# Mutations in a minibinder against an Arthrobacter DUF2087 domain-containing protein

Target sequence: MGSAYARPPTIFEGSHARAPTRVAGMSALSSVRVLLSLLRSPKSAPLVSRLAAGELVDADERLAGNLVQSGLAVAEDGGLRLAPDVLGQALAALDPAAQVEALLATPRIALAGRAPGSVNGLVHAVVTRCVRDGEVLSEAQVNERLSVLVEDVAFFRRHAVDLDILRRKSDGTAYWLSPPSSSWMA

Starting binder: MSLKELSKLVFEEIKKIAKEFGIEIKHHALDTGVATIFIKILDEEKNAALLIVDIYDEGDGVFSFEIELENGTSENLKNFFKALKEKLGVS

Computed backbone of the complex, before any changes:
Amino acid sequence: MGSAYARPPTIFEGSHARAPTRVAGMSALSSVRVLLSLLRSPKSAPLVSRLAAGELVDADERLAGNLVQSGLAVAEDGGLRLAPDVLGQALAALDPAAQVEALLATPRIALAGRAPGSVNGLVHAVVTRCVRDGEVLSEAQVNERLSVLVEDVAFFRRHAVDLDILRRKSDGTAYWLSPPSSSWMA
Amino acid sequence: MSLKELSKLVFEEIKKIAKEFGIEIKHHALDTGVATIFIKILDEEKNAALLIVDIYDEGDGVFSFEIELENGTSENLKNFFKALKEKLGVS
Repeated sequence: MGSAYARPPTIFEGSHARAPTRVAGMSALSSVRVLLSLLRSPKSAPLVSRLAAGELVDADERLAGNLVQSGLAVAEDGGLRLAPDVLGQALAALDPAAQVEALLATPRIALAGRAPGSVNGLVHAVVTRCVRDGEVLSEAQVNERLSVLVEDVAFFRRHAVDLDILRRKSDGTAYWLSPPSSSWMA
Repeated sequence: MSLKELSKLVFEEIKKIAKEFGIEIKHHALDTGVATIFIKILDEEKNAALLIVDIYDEGDGVFSFEIELENGTSENLKNFFKALKEKLGVS
């Protein structure tokens, strides 16, 4: 349902009618909150610990539903397994360098002096702010958005594809956000 | 009016309001298609924020806006954002 209204000749409406299903750091932080809550509980902590260790676990219907709905687990034949890369995504969401204040620090983000291991989380945080779920952008559009935050646009764009944060057509004419649980922490 | 022309007009309005509140525009990107304006801004105390304006072509000459200000926690940034919402007709 949108906020679209009949308009005067020069005035435009400002509300978007579409469902805003977006990949956001808030959903990753919500998953972290659920994980910590379950680890605080003596009843669920042993099972959640086994899940986090990579085991296939069998949980009652209520706990299984909670784990799947929160994004922490996926259903497999014979039980539940930790959702791919969910812990890496949670760590990235908590990384101080990926917080909005750090990303907006002046000047534009530069790679000089950064430890190689810190770059993946930074690329994820920048690129997911520039390209949102459901968008299909040209390379030029991706470049323009990245240029607001980073100096080396080509590095961030290419590295995002290498990490499967972004996907693109083989001819490079279109870019879009990869589905959740991609292995961008590699 | 095209989405590209509208994006430019919206950006000019953002610049006017930013000037009124002493807010500096550092970097910006204007876009066409599903037009999104990204603007990195600073207030007088060098607090930085990211302003995002999405412009949608709803058809039949109707456009709609969504706006967001990330890290806009200072009083001046909040007042700027309120003024911009009012100008664009966004609640």

Nothing was measured; all structures and effects on binding were computed predictions.

## His27Arg, Phe65Ile, Glu66Pro

The binder received arginine in place of His27, isoleucine in place of Phe65 and proline in place of Glu66. His27 had hydrogen-bonded to target Arg108, and Phe65 had touched target Phe12. Versus the running best, initially the starting binder, this mutant was predicted to be weaker and was dropped. Both interactions disappeared, and Arg27 touched only target Val148, perhaps repelled by the positive Arg108.

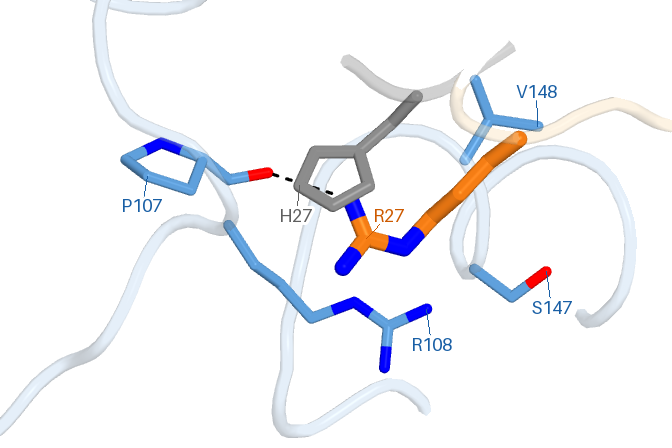
Arginine (orange) in place of His27 (gray), with target Arg108 and Val148 (blue). These views use one predicted model apiece and draw its polar contacts as dashes; the discussion ignores those that don't recur across predictions.

## Leu30Ile, Ile39Val

Isoleucine in place of Leu30 and valine in place of Ile39 altered strand residues that had grazed target Glu144 and Val148, respectively. The pair was expected to impair binding and was discarded. The binder shifted but retained both faint contacts, leaving the result unexplained.

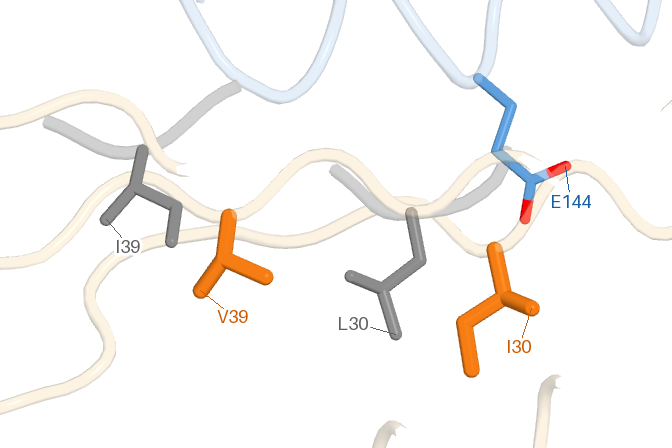
Isoleucine in place of Leu30 and valine in place of Ile39, with target Glu144.

## Ala49Tyr, Phe65Lys

This mutant carried tyrosine in place of Ala49, which had brushed target Leu104, and lysine in place of Phe65, the partner of target Phe12. It was predicted to perform on a par with the running best and was not adopted. Neither new residue held a contact, but binder Lys40 and Leu42 reached target Pro107, possibly compensating.

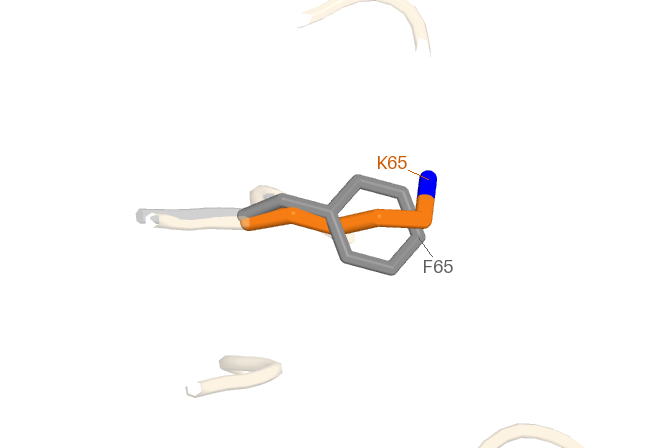
Lysine in place of Phe65, with the old binder superimposed on the new pose.

## Val34Thr, Phe38Ile, Tyr56Phe

Threonine in place of Val34 accompanied isoleucine in place of Phe38 and phenylalanine in place of Tyr56. Phe38, on strand 2, had rested against target Arg129, Cys130, Arg145 and Val148; the others made only glancing contacts. In silico, the mutations raised affinity, giving a new running best. Ile38 kept target Cys130 and Val148, while binder Ala29 gained target Arg145. The smaller hydrophobic residue may have let the sheet settle against the target helices, although its contribution was not isolated.

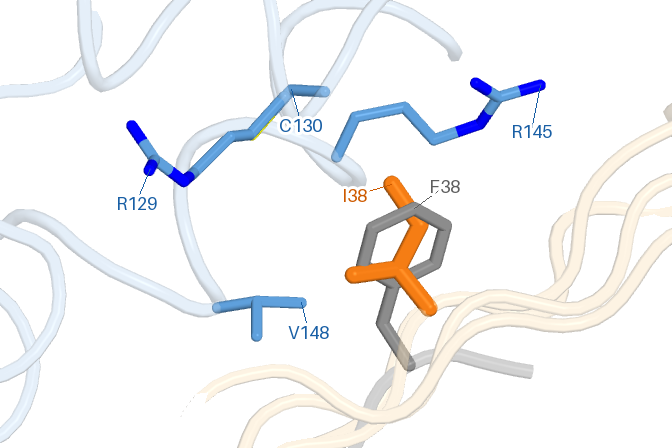
Isoleucine in place of Phe38, with target Arg129, Cys130, Arg145 and Val148.

## Thr34Tyr, Leu50Tyr, Asn71Phe

Tyrosine was put in place of both Thr34 and Leu50, and phenylalanine in place of Asn71. Thr34 had skimmed target Gln141 and Arg145, and the other two had touched target Leu104. Versus the running best, this variant was modelled as the weaker binder and was set aside. The rings found partners, including target Leu137, Arg129 and Leu104, respectively, but binder His27 lost its hydrogen bond. Their bulk may have displaced the sheet.

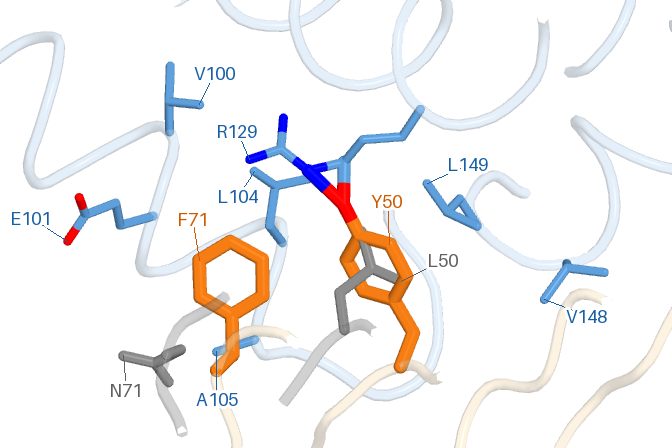
Phenylalanine in place of Asn71 and tyrosine in place of Leu50, with target Leu104 and Arg129.

## Thr36Val, Ala48Phe

Valine in place of Thr36 was paired with phenylalanine in place of Ala48. Thr36 had touched target Arg132 and Arg145 and hydrogen-bonded to Glu135; Ala48, on strand 3, had scarcely reached target Leu104. The mutations were predicted to improve binding and were carried forward. Val36 kept only Arg145, whereas Phe48 covered target Leu104 through Pro107. The ring plausibly buried surface that a methyl group could not, though valine may also have contributed.

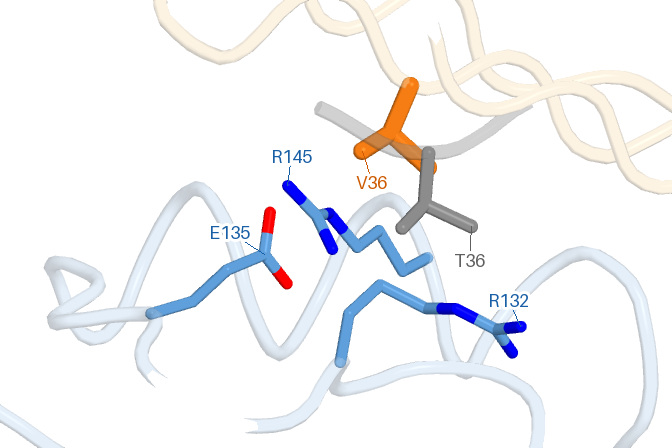
Valine in place of Thr36, with target Arg132, Glu135 and Arg145.

## Leu30Tyr, Gly89Ser

This mutant had tyrosine in place of Leu30, which had grazed target Glu144, and serine in place of Gly89, a loop residue without stable contacts. It was predicted to perform worse than the running best and was dropped. Both new residues touched the target only lightly, but binder Asp31 lost a hydrogen bond to target Gln141, a possible cause.

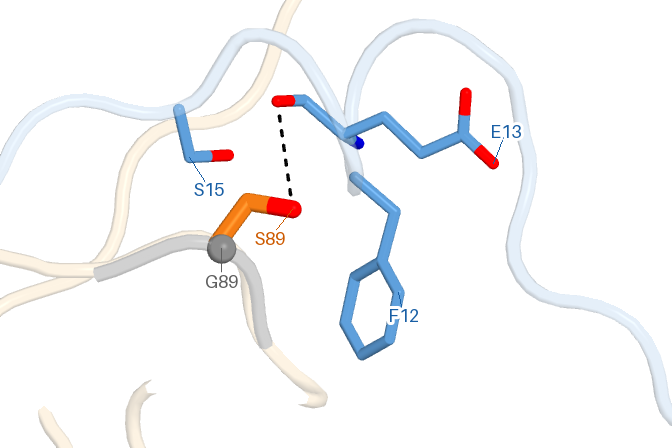
Serine in place of Gly89, with target Phe12, Glu13 and Ser15.

## His27Phe, Gly61Ala

Phenylalanine in place of His27, the partner of target Arg108, came with alanine in place of the noncontacting Gly61. In silico, the pair lowered affinity, and it was not retained. Phe27 lay against target Pro107, Arg108 and Val148 but could not form histidine's hydrogen bond, suggesting that packing alone was insufficient here.

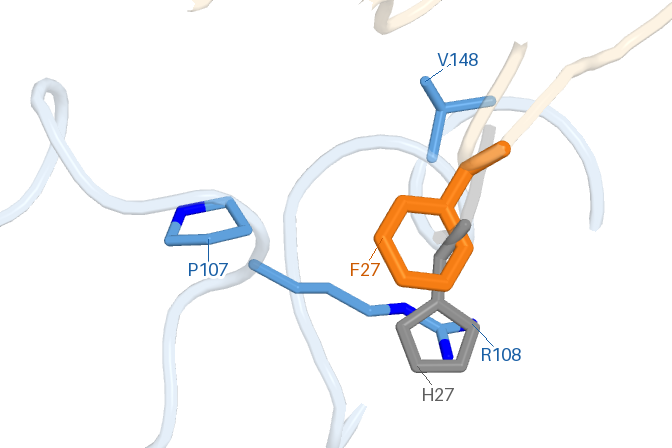
Phenylalanine in place of His27, with target Pro107, Arg108 and Val148.

## Met1Trp, Val62Gln

Tryptophan was introduced in place of Met1, which had no lasting contact, and glutamine in place of Val62, which had brushed target Gly14. Versus the running best, the mutant was computed to be weaker and was discarded. Trp1 reached target Ala6 and Gln62 held no contact; neither change clearly explained the decline.

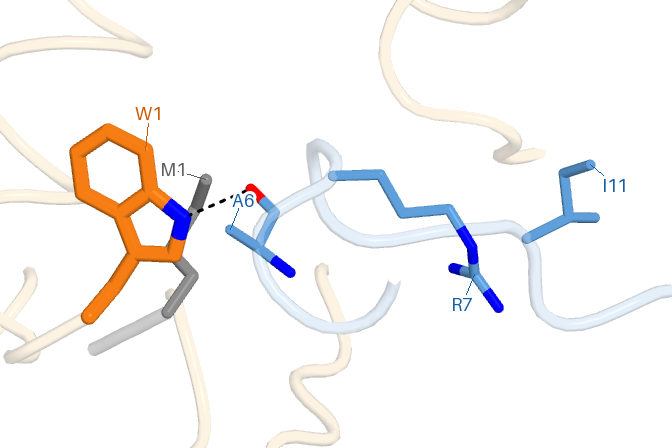
Tryptophan in place of Met1, with target Ala6, Arg7 and Ile11.

## Leu6Met, Lys46Gly, Thr73Lys

Methionine in place of Leu6, glycine in place of Lys46 and lysine in place of Thr73 changed residues lacking persistent contacts. The combination was expected to impair binding and was dropped. Met6 gained target Phe12, but binder Asp31 stopped packing against target Arg145. The flexible glycine may also have loosened strand 3.

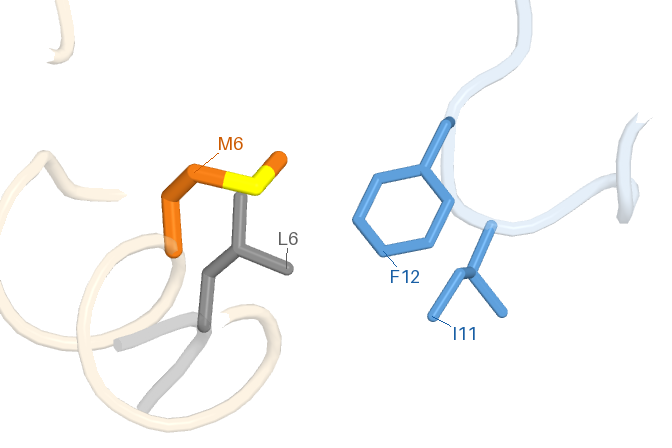
Methionine in place of Leu6, with target Ile11 and Phe12.

## Leu6His, Ala29Gln

Histidine in place of the noncontacting Leu6 accompanied glutamine in place of Ala29, which had sat against target Glu144 and Arg145. This form was predicted to perform far worse than the running best and was rejected. His6 made only faint contacts, Gln29 kept Glu144 alone, and binder Asp31 and Thr34 lost interactions with Arg145. Glutamine may have been too long for this close approach to the target helix.

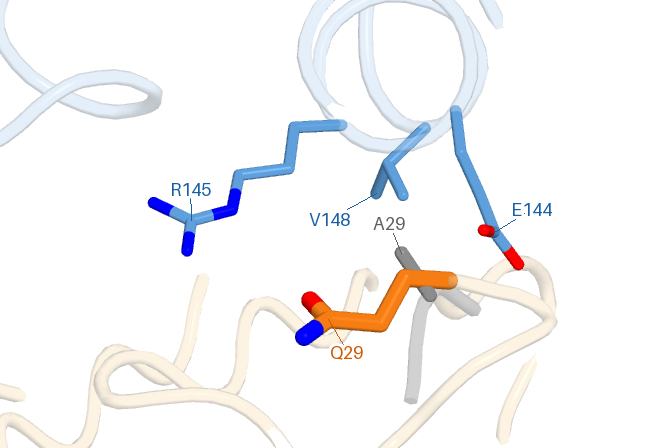
Glutamine in place of Ala29, with target Glu144, Arg145 and Val148.

## Phe48Leu, Glu68Leu

Leucine was put in place of both Phe48, which had spanned target Leu104 through Pro107, and Glu68, which had touched target Arg22. In silico, affinity fell sharply, so neither was kept. Leu48 reached only target Thr106 and Pro107, and Leu68 held no contact. Reduced coverage, loss of an acid beside an arginine, or both could have been responsible.

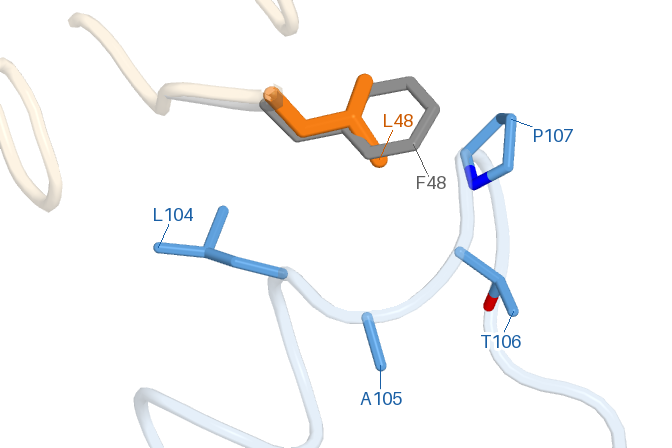
Leucine in place of Phe48, with target Leu104 through Pro107.

## Asp31Ser, Gly61Ala

Serine in place of Asp31 was combined with alanine in place of the noncontacting Gly61. Asp31, on strand 1, had formed a hydrogen bond to target Gln141 and a salt bridge to target Arg145. The mutations were predicted to impair binding severely and were discarded. Short, neutral Ser31 made neither interaction, pointing to the lost carboxylate, although an effect of Ala61 was not excluded.

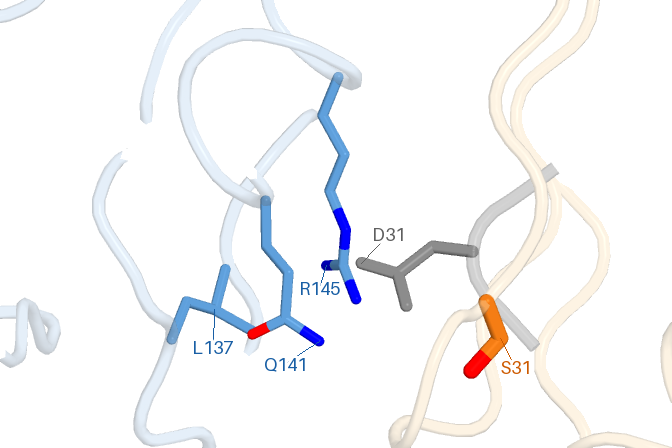
Serine in place of Asp31, with target Gln141 and Arg145.

## Ala29Leu, Ile52Asp, Gly61Val

This mutant carried leucine in place of Ala29, aspartate in place of Ile52 and valine in place of Gly61. Ala29 had touched target Glu144 and Arg145, and Ile52 target Arg129. Versus the running best, it was expected to be much weaker and was rejected. The binder could not be placed reliably, so its contacts were unknown. Crowding at position 29, buried charge at 52 and loop strain at 61 were all conceivable.

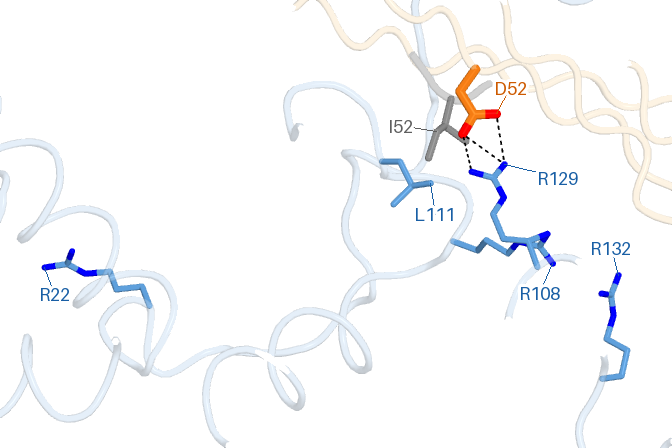
Aspartate in place of Ile52, with target Arg108, Arg129 and Arg132.

## Lys40Arg, Phe56Ile, Leu88Phe

Arginine in place of Lys40 joined isoleucine in place of Phe56 and phenylalanine in place of Leu88. Lys40 had hydrogen-bonded to the target backbone at Thr106 and Pro107; Phe56 had touched target Arg18, and Leu88 target Phe12. The set was computed to weaken binding greatly and was dropped. Arg40 bonded to the target backbone at Leu103 and Thr106, while the other two lost their partners, suggesting that shape mattered even among chemically similar residues.

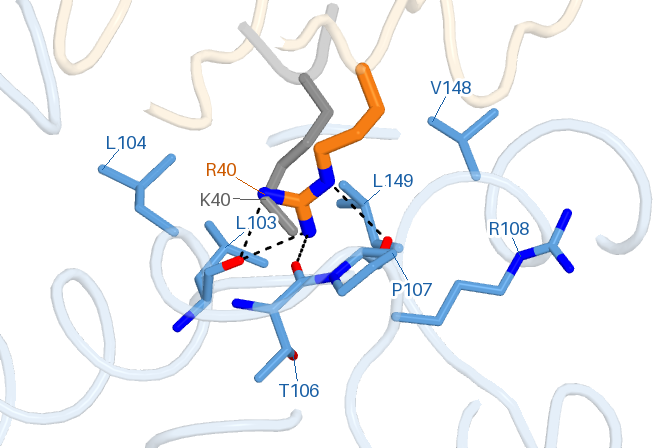
Arginine in place of Lys40, with target Leu103, Thr106 and Pro107.

## Met1Thr, Asp31His, Phe48Ser

Threonine in place of Met1 came with histidine in place of Asp31 and serine in place of Phe48. Asp31 had paired with target Arg145, and Phe48 had covered target Leu104 through Pro107. This form was predicted to perform far worse than the running best and was discarded. His31 hydrogen-bonded to target Glu144 and Ser48 to the target backbone at Leu104, apparently poor substitutes for the salt bridge and broad aromatic contact.

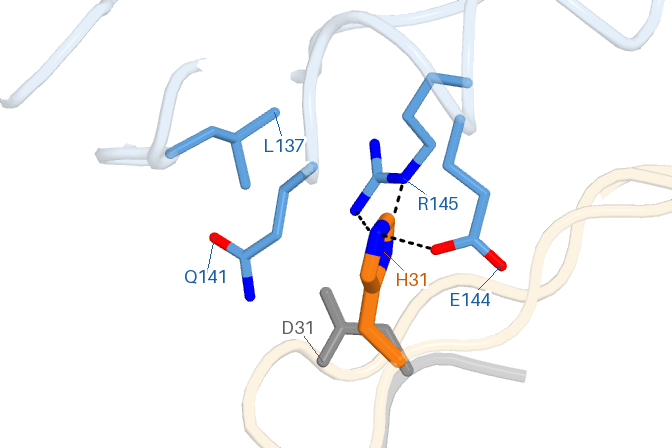
Histidine in place of Asp31, with target Gln141, Glu144 and Arg145.

## Leu6Met, Phe48Pro

Methionine in place of the noncontacting Leu6 accompanied proline in place of Phe48, whose ring had extended from target Leu104 to Pro107. In silico, the pair greatly lowered affinity, and it was not kept. Met6 found no stable partner, and Pro48 touched only Leu104. Besides covering less surface, proline may have distorted strand 3.

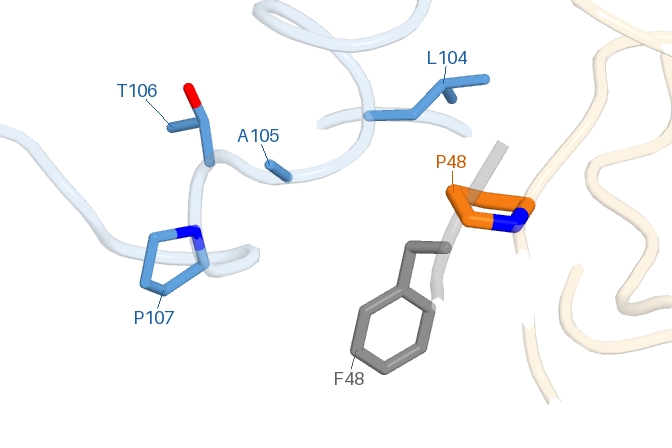
Proline in place of Phe48, with target Leu104 through Pro107.

## The final design and the target's preferences

The best design had threonine in place of Val34, valine in place of Thr36, isoleucine in place of Phe38, and phenylalanine in place of both Ala48 and Tyr56. It was predicted to bind far better than the starting binder, with a confidently modelled interface.

Final binder: MSLKELSKLVFEEIKKIAKEFGIEIKHHALDTGTAVIIIKILDEEKNFALLIVDIFDEGDGVFSFEIELENGTSENLKNFFKALKEKLGVS

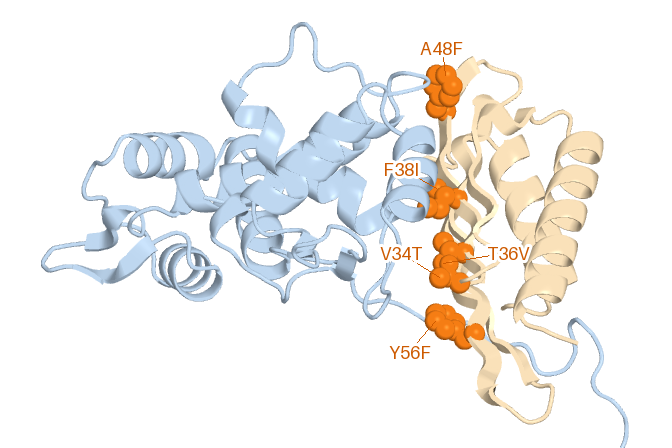
The final complex, with the target pale blue, the binder pale orange and mutated side chains as orange spheres.

Because mutations always came in groups, preferences at single positions remained inferences. On binder strand 1, the predictions favored histidine at 27 to hydrogen-bond with target Arg108, a small residue at 29 against target Glu144 and Arg145, and aspartate at 31 for target Gln141 and Arg145. Across the sheet, they favored compact hydrophobic residues at 36, 38 and 52, lysine at 40 for the target backbone, and an aromatic ring at 48 over target Leu104 through Pro107. Binder Asp54 and Glu70, never mutated, supplied salt bridges to target Arg132 and Arg129.

The predictions disfavored enlarging position 29, removing the acid at 31 or the ring at 48, putting glycine or proline into strands, and gaining bulky contacts at the expense of existing hydrogen bonds.